Q: The target is a CID domain-containing protein from Mesangiospermae: MNKAKQVVETWDRQFHGSPREKRLAFLYLANDILQNSRRKGSEFVGEFWKVLPDALRDVIQNGDDFARNAALRLICIE

The starting antibody Fv, numbered sequentially along each chain, is: VH: QVQLQESGPGLVKPSETLSLTCTVSGFSRSIFALHWVRQAPGKGLEWLGVILLPGITLYNTPFTSRLTISVDTSKNQFSLKLSSVTAADTAVYYCARQKEEVMEHWGQGTLVTVSS VL: EIVLTQSPDFQSVTPKEKVTITCRASQSVSNYLHWYQQKPDQSPKLLIKHASELLSGIPSRFSGSGSGTDFTLTINSLEAEDAATYYCQQDYYLPWTFGQGTKLEIK

Predicted structure:
């Protein structure tokens, strides 16, 4: 439905508008949304595929070791 | 069921590049981390590094200058290249898929011997 | 780099005994400590994640406890098939590290 697209687009805009030190929290938020939506099909998975690779790259490349390792442990989207 | 299988030559000459492939099957499209771990004969396990996406890797510090981990997403194939090998790089090499934050699924391992 | 030190390095044990293996981290790793079993010529098999979470399919005689720096793997009633080398592993800090291993033999 259109709601997943709107949520993910809002997430992506807020991620890029946030300071570097807060971007890891957006990855946790994306994971929570994906976990809670698993039973409703994969509409969030499809929408997050559009934005998470770039967001993950940003956190890994620009974060400290804590943020990189936290992102690494967190990432698994099926 | 996720299945991982390592492959590559079992013998590599000193100073050359060790090259291995890990093929991952039995899963739908997803974002996941693929790790490489090795074990020298009679020794413990050593984490080498991980790839999350094309071009997004993290390497254990001793290997940053010699190790390249890559992925061909069209073939679900992950590659490891370790340059300038010595006898110290003789080991069983494992690929492992991360699930729920941990390295849960492991391949069977492949022995690579570095010898003249 | 976090050093994980296991104790003992080697233990010969009688079937049905309770076995305790310890893992000490050089710094706190919270509960990001995992236990693996490795039999000869096999890949490591994850038994316990996050200090105490038993993976599906692992016999209930295995349990884990601890947090911070001191962790314990317990096998309540050892069976012959449990002869293996056991490793702890942390993923709280990069690089990810393993303990040196504890080899159990049946006697």
């Amino acid at each position: 439905m259109n709601k997943a697209k709107q949520v993910v687009e809002t997430w992506d805009r807020q991620f890029h508008g946030s300071p570097r030190e807060k971007r890891l929290a957006f990855l946790y938020l994306a994971n929570d949304i994906l976990q809670n939506s698993r039973r409703k099909g994969s509409e969030f998975v499809g929408e997050f595929w559009k934005v998470l690779p770039d967001a993950l790259r940003d956190v890994i490349q620009n974060g400290d070791d804590f943020a990189r390792n936290a992102a690494l442990r967190l990432i698994c989207i099926e | 069921q996720v299945q991982l299988q390592e492959s590559g030559p079992g013998l590599v000459k000193p100073s050359e590049t060790l090259s291995l492939t890990c093929t991952v099957s039995g899963f739908s499209r997803s974002i996941f981390a693929l790790h490489w771990v090795r074990q020298a004969p009679g020794k413990g396990l050593e984490w080498l590094g991980v790839i999350l996406l094309p071009g997004i890797t993290l390497y254990n510090t001793p290997f940053t200058s010699r190790l390249t981990i890559s992925v061909d997403t069209s073939k679900n194939q992950f590659s490891l290249k370790l340059s300038s090998v010595t006898a110290a790089d003789t080991a069983v090499y494992y690929c492992a898929r991360q699930k729920e934050e941990v390295m849960e699924h492991w391949g069977q391992g492949t022995l690579v011997t570095v010898s003249s | 780099e976090i050093v994980l030190t296991q104790s003992p390095d080697f233990q010969s044990v009688t079937p049905k005994e309770k076995v305790t293996i310890t893992c000490r981290a050089s710094q706190s790793v919270s509960n990001y400590l995992h236990w693996y079993q490795q039999k000869p010529d096999q890949s490591p098999k994850l038994l316990i994640k996050h200090a105490s979470e038993l993976l599906s399919g692992i016999p209930s005689r295995f349990s884990g406890s601890g947090s911070g720096t001191d962790f314990t793997l317990t096998i309540n009633s050892l069976e012959a098939e449990d002869a293996a080398t056991y490793y702890c592993q942390q993923d709280y800090y990069l690089p990810w590290t393993f303990g040196q291993g504890t080899k159990l033999e049946i006697k």

All structures, and all verdicts on whether binding rises, falls or holds, are computed rather than measured.

Rate tryptophan in place of VH Ile31 with lysine in place of VH Gln98: helps, hurts, or neutral? Ile31 lies against target Trp49, Pro53 and Ile77, and Gln98 hydrogen-bonds to the target backbone at Leu72 and Arg73.

A: It is predicted to hurt badly. No reliable bound structure emerges, so contacts cannot explain the loss, and neither mutation can be blamed individually.

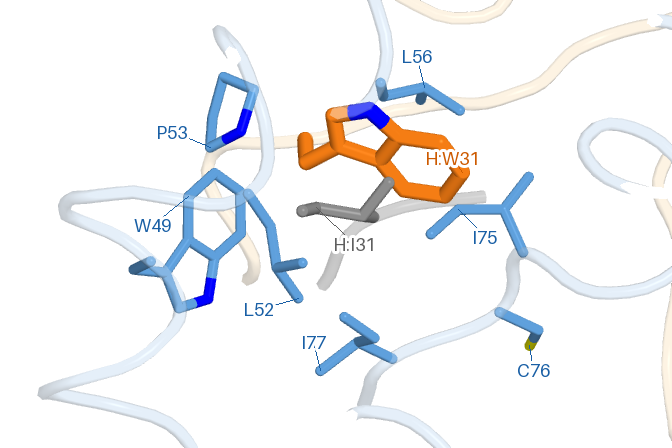
Tryptophan in place of VH Ile31, overlaid on the starting pose near target Trp49, Pro53 and Ile77, with the old side chain gray, the new orange and the target blue. These views use one predicted model apiece and draw its polar contacts as dashes; some don't hold up in repeat predictions, and the text doesn't count them.

Q: Does a design with tryptophan in place of VH Ser30, asparagine in place of VH Ile56, phenylalanine in place of VH Glu101 and leucine in place of VL Tyr93 bind more or less avidly? The originals touch target Glu78, Arg57 with Ile60, Arg73 and, faintly, Asn69, respectively.

A: Far less avidly, by prediction. Several contact points change together, leaving the cause unresolved.

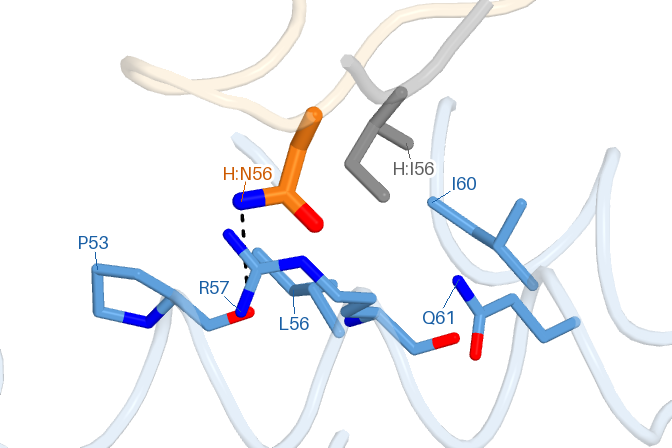
Asparagine in place of VH Ile56, near target Arg57 and Ile60.

Q: Predict how affinity shifts with methionine in place of both VH Ile31 and VH Lys99, phenylalanine in place of VH Val50 and tryptophan in place of VH Ile56. Val50 touches target Leu72, while Lys99 has no consistent partner.

A: Predicted affinity drops steeply. Crowding around target Leu72 is plausible, though there is no dependable structure to show it.

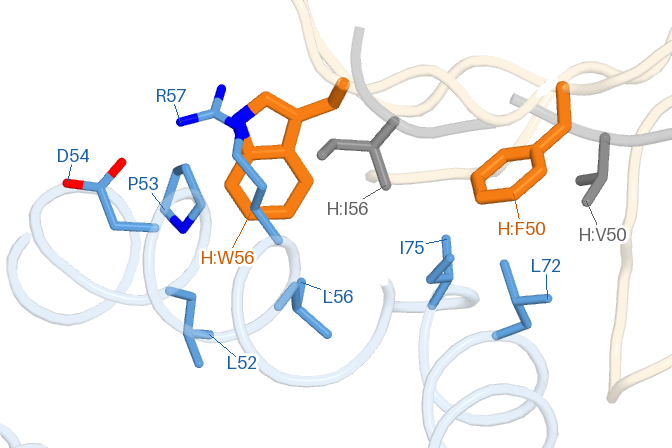
Tryptophan in place of VH Ile56 and phenylalanine in place of VH Val50, near target Arg57 and Leu72.

Q: My colleague expects poorer binding with histidine in place of VH Ser30, beside target Glu78, and glutamine in place of VL Leu94, against target Asn69. Is that so?

A: Yes, predicted binding is much poorer. Glutamine may give up useful nonpolar packing, but its effect is not isolated.

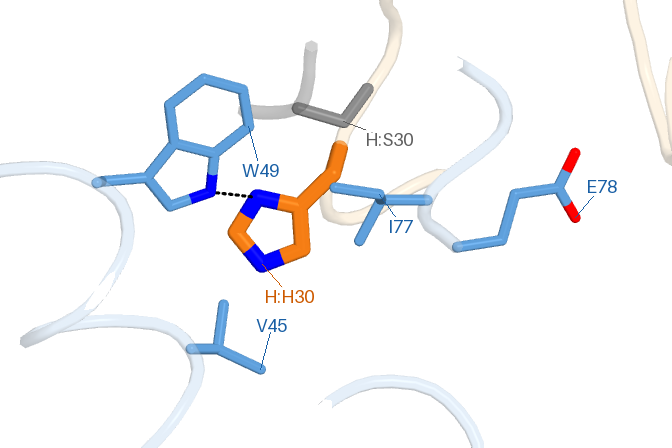
Histidine in place of VH Ser30, near target Trp49 and Glu78.

Q: Can I order arginine in place of VH Phe32, serine in place of VH Leu53, threonine in place of VH Ile56 and lysine in place of VH Glu101 without losing binding? Phe32 makes no lasting contact, whereas Leu53 rests on target Pro53 and Leu56.

A: No, binding is expected to drop. Serine offers less hydrophobic surface, and lysine puts a positive charge near target Arg73; either might contribute.

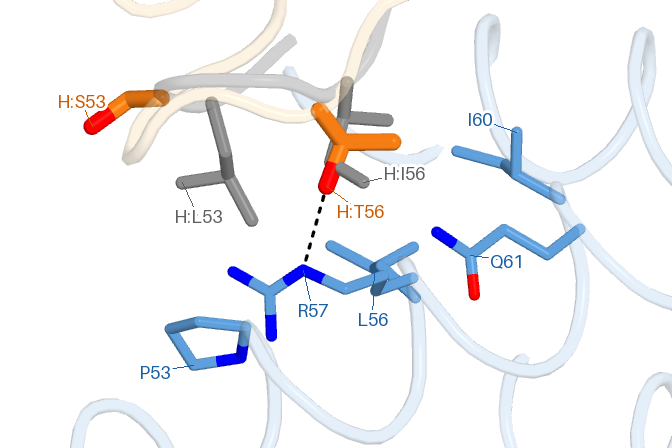
Threonine in place of VH Ile56 and serine in place of VH Leu53, near target Pro53, Leu56 and Ile60.

Q: Take isoleucine in place of VH Ser30, valine in place of VH Ile31, and glutamine in place of both VH Ile56 and VL Tyr92, whose backbone hydrogen-bonds to target Asn69. Is the effect positive, negative, or null?

A: The computed effect is strongly negative. The antibody cannot be placed reliably, so the reason is unknown.

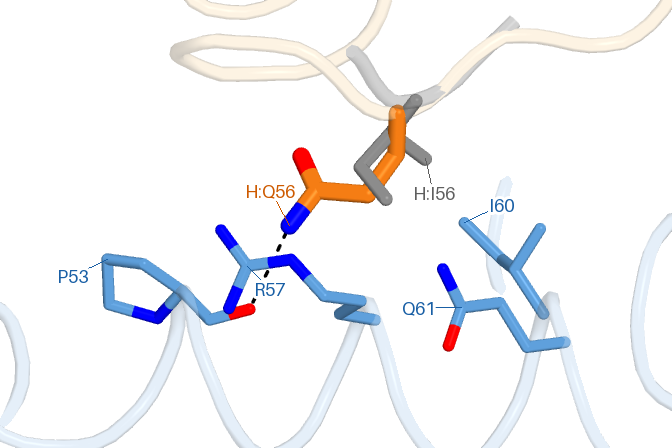
Glutamine in place of VH Ile56, near target Arg57, Ile60 and Gln61.

Q: Rate glycine in place of VH Ser30 with isoleucine in place of VH Pro54, whose backbone hydrogen-bonds to target Arg57.

A: It hurts predicted binding. Adding glycine and removing proline both tend to free the backbone, which could loosen these loops.

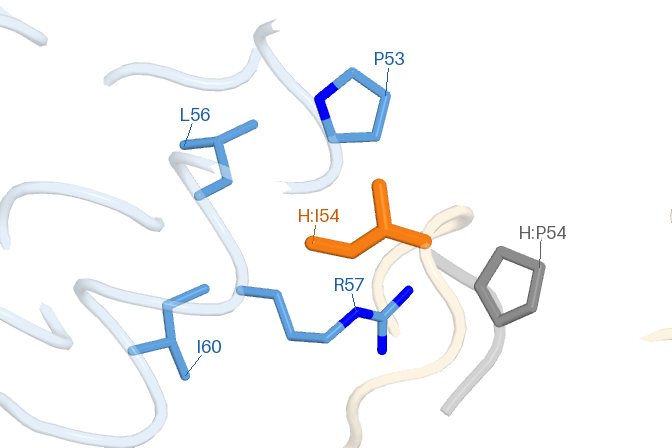
Isoleucine in place of VH Pro54, near target Pro53 and Arg57.

Q: Is binding more or less avid with methionine in place of both VH Ile31 and VH Val50, phenylalanine in place of VH Leu53 and glutamate in place of VL Tyr32, which leans on target Arg73?

A: Much less avid, as modelled. Losing the ring beside Arg73 may matter, as may reshaping the hydrophobic VH contacts.

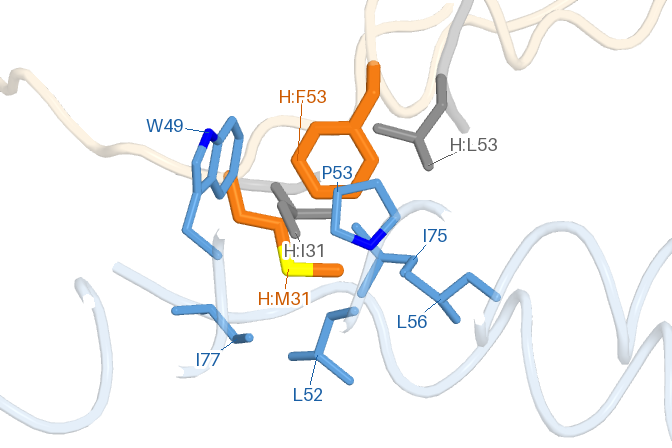
Methionine in place of VH Ile31 and phenylalanine in place of VH Leu53, near target Trp49, Pro53 and Leu56.

Q: Predict the direction for tyrosine in place of VH Val50 and phenylalanine in place of VH Leu52. Both originals touch target Leu72, and VH Leu52 also meets target Leu56.

A: Sharply downward in predicted affinity. The space around Leu72 may be too tight for two added rings.

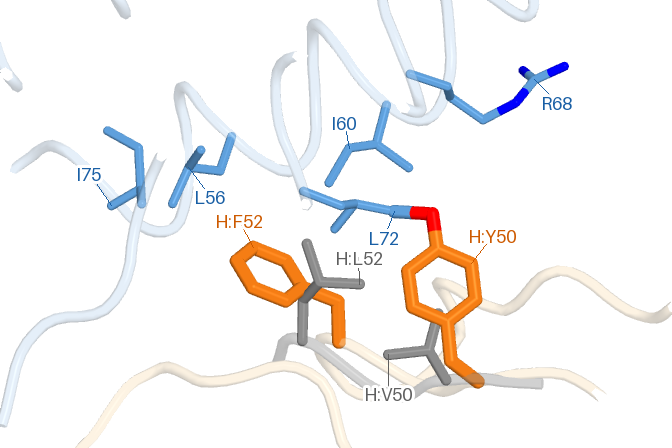
Phenylalanine in place of VH Leu52 and tyrosine in place of VH Val50, near target Leu56 and Leu72.

Q: My colleague thinks tryptophan in place of both VH Ile56 and VL Tyr93 weakens binding. Ile56 contacts target Arg57 and Ile60, and Tyr93 grazes target Asn69. Do you agree?

A: Yes, modelled binding is far weaker, perhaps from excess bulk. The starting design remains the current lead.

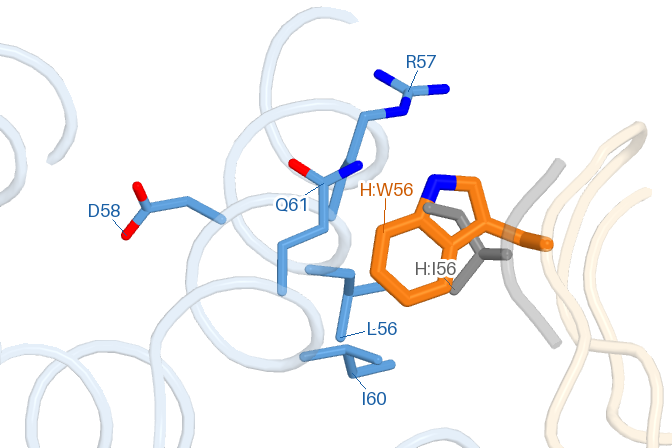
Tryptophan in place of VH Ile56, near target Arg57 and Ile60.

Q: Can I safely order tryptophan in place of both VH Ile31 and VL Tyr32, isoleucine in place of VH Leu58 and glutamine in place of VH Glu101? Leu58 touches target Leu72; Tyr32 and Glu101 both meet target Arg73.

A: Yes, binding is predicted to improve, and this becomes the current lead. VH Ile58 now meets target Ile60 and Arg68, VL Leu94 reaches target Asp65, and VL Trp32 lies against Arg73, where a broader ring may suit the arginine's flat, charged end.

However, VH Trp31 has no stable contact and VH Gln101 only brushes Arg73. VH Leu52 leaves target Leu56, and VH Gln98 loses its bond to Arg73. No single mutation can take the credit.

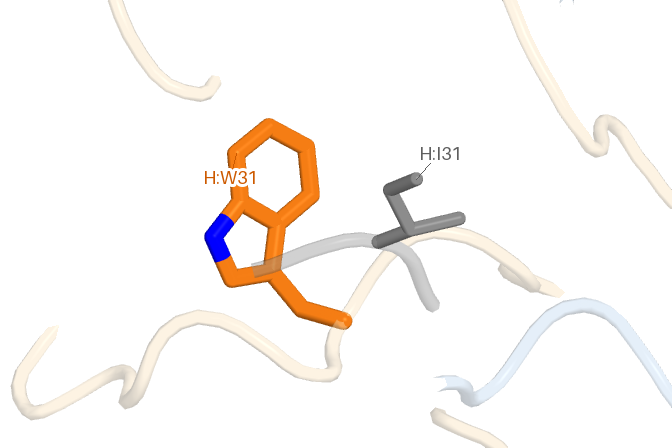
Tryptophan in place of VH Ile31, with no target residue close enough to draw.

Q: On that background, is the effect of alanine in place of VH Ile56 and asparagine in place of VL Asp91 positive, negative, or null? Ile56 still meets target Arg57 and Ile60, and Asp91 has a backbone hydrogen bond to target Asn69.

A: Positive, by prediction, so both join the current lead. VH Ala56 keeps the same partners with less bulk, while the VL Asn91 backbone bonds to target Arg73 as well as Asn69. A compact residue at VH 56 may let the loop settle better, though it is never changed alone.

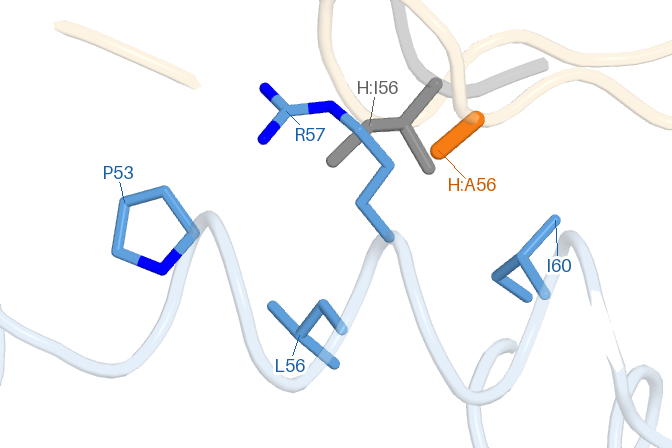
Alanine in place of VH Ile56, near target Arg57 and Ile60.

Q: Rate alanine in place of VL Tyr92 with tryptophan in place of VL Leu94. Tyr92 bonds through its backbone to target Asn69, and Leu94 nestles among target Asp65, Arg68 and Asn69.

A: It greatly hurts predicted binding. Tryptophan may not fit where leucine does, but no trustworthy structure supports that inference.

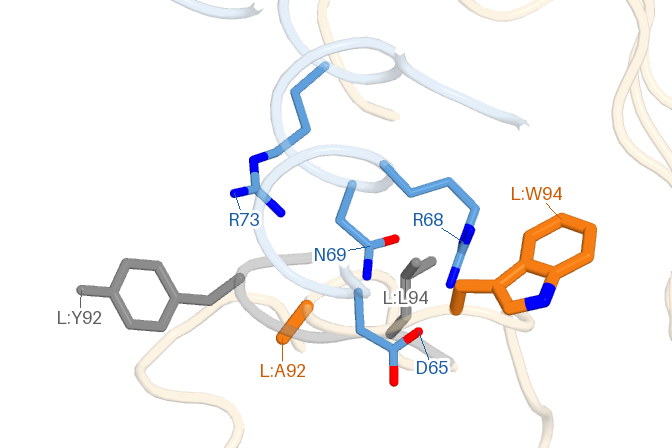
Tryptophan in place of VL Leu94 and alanine in place of VL Tyr92, near target Asp65, Arg68 and Asn69.

Q: Is binding more or less avid with lysine in place of VH Gln98 and asparagine in place of VL Tyr92? Gln98 hydrogen-bonds to the backbone of target Leu72.

A: More avid in the prediction, making this the current lead. VH Lys98 lies along target Leu72, hydrogen-bonds to the backbone of target Leu74 and forms a salt bridge with target Glu78. Its long hydrocarbon stem and positive tip seem to suit this mixed surface. VL Asn92 keeps the backbone bond to target Asn69, which needs no ring.

VH Trp31 and Lys98 fare badly together in the starting antibody, so their value apparently depends on the other mutations.

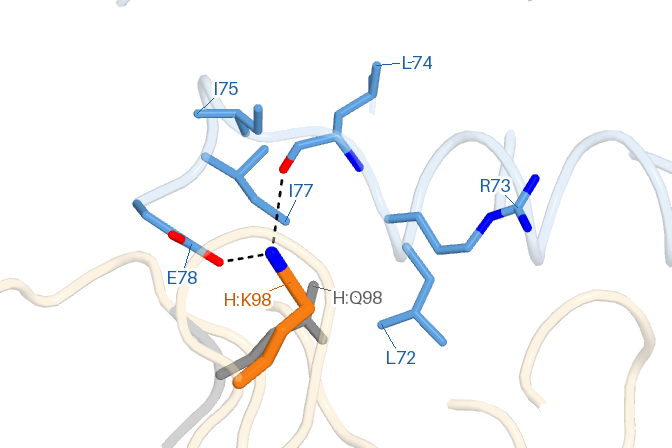
Lysine in place of VH Gln98, near target Leu72, Leu74 and Glu78.

Q: Predict the shift for asparagine in place of both VH Arg29 and VH Gly55, valine in place of VH Leu52 and alanine in place of VL Tyr93. Leu52 touches target Ile60 and Leu72, the Gly55 backbone bonds to target Gln61, and the others make only glancing contact.

A: Downward; computed affinity falls. The shorter VH Val52 keeps Ile60 but misses Leu72. VH Asn55 bonds to target Arg57 instead of Gln61, while VH Pro54 trades its Arg57 hydrogen bond for packing. Either disturbance could explain the decline.

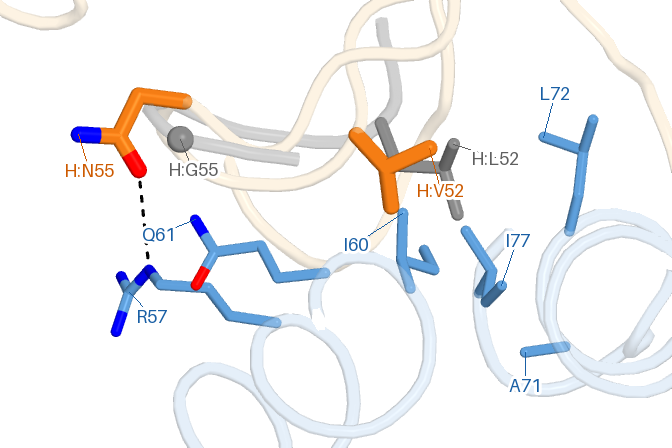
Valine in place of VH Leu52 and asparagine in place of VH Gly55, near target Arg57, Ile60 and Leu72.

Q: My colleague expects a loss from glutamate in place of VH Leu53, histidine in place of VH Gly55, arginine in place of VH Lys98 and tyrosine in place of VL Leu94. Leu53 now spans target Pro53, Leu56 and Arg57. Is a loss likely?

A: Yes, a large one is predicted, with no dependable bound structure. Arginine preserves the positive charge, but glutamate on a largely nonpolar patch, or the added bulk elsewhere, may be costly.

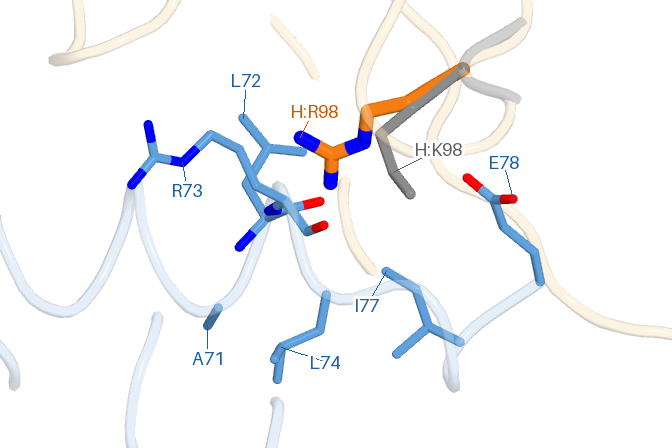
Arginine in place of VH Lys98, overlaid on the earlier pose near target Leu72 and Glu78.

Q: Can I order glycine in place of VH Arg29, isoleucine in place of VH Trp31, glutamine in place of VH Lys98 and tyrosine in place of VL Trp32 without worry? In the current lead, Trp31 rests on target Trp49 and Pro53.

A: No, predicted binding drops. VH Gln98 bonds to the backbone of target Leu72 but cannot supply the salt bridge, a plausible part of the loss. VH Gly29 and Ile31 lack stable contacts, and VH Gly55 loses its bond to target Gln61, although VL Tyr32 still meets target Arg73.

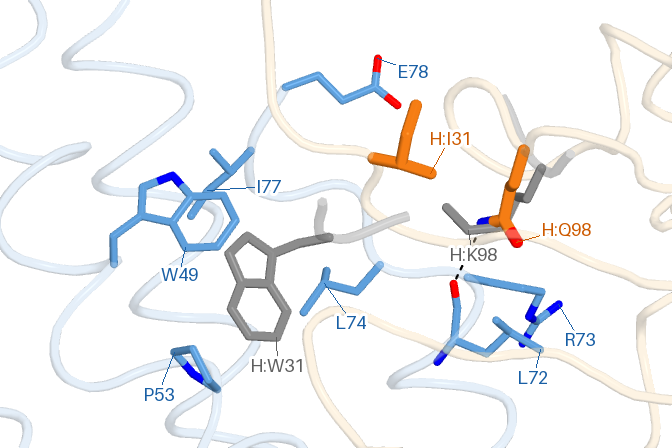
Glutamine in place of VH Lys98 and isoleucine in place of VH Trp31, with target Trp49, Leu72 and Glu78.

Q: Which design is best overall?

A: The one carrying VH Trp31, Ala56, Ile58, Lys98 and Gln101 with VL Trp32, Asn91 and Asn92. It is predicted to bind far better than the start, with moderate confidence in its interface: VH: QVQLQESGPGLVKPSETLSLTCTVSGFSRSWFALHWVRQAPGKGLEWLGVILLPGATIYNTPFTSRLTISVDTSKNQFSLKLSSVTAADTAVYYCARKKEQVMEHWGQGTLVTVSS VL: EIVLTQSPDFQSVTPKEKVTITCRASQSVSNWLHWYQQKPDQSPKLLIKHASELLSGIPSRFSGSGSGTDFTLTINSLEAEDAATYYCQQNNYLPWTFGQGTKLEIK

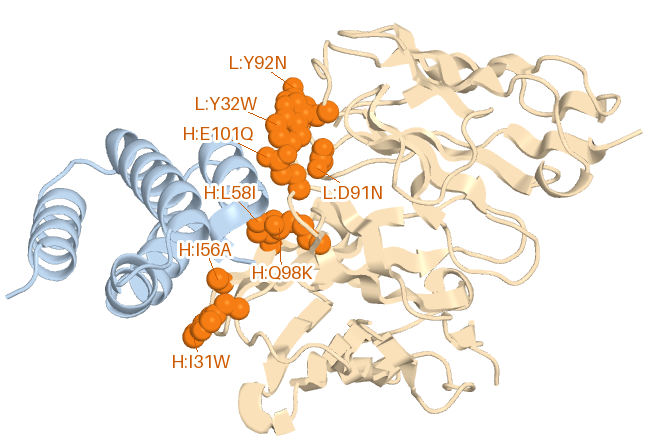
The final complex, with the target pale blue, the binder pale orange and the mutated side chains as orange spheres.

Q: What does this target want from a binder?

A: The predictions favor enclosing target Leu72 with VH His35, Val50, Leu52 and Lys98 and VL Trp96, with the lysine also pairing with target Glu78. Along the target helix from Pro53 to Gln61, they favor aliphatic side chains at VH 52, 53 and 58, a small one at VH 56, and backbone hydrogen bonds from VH Pro54 and Gly55.

Tryptophans suit VH 31, beside target Trp49, and VL 32, beside target Arg73. Target Asn69 takes hydrogen bonds from VL Trp96 and the backbone of VL 91 and 92, with VL Leu94 alongside.

Designs fare worse with aromatic rings at VH 50, 52 or 56 or VL 94, polar residues at VH 53, or a shorter side chain at VH 52. Since every design combines mutations, these preferences remain inferences.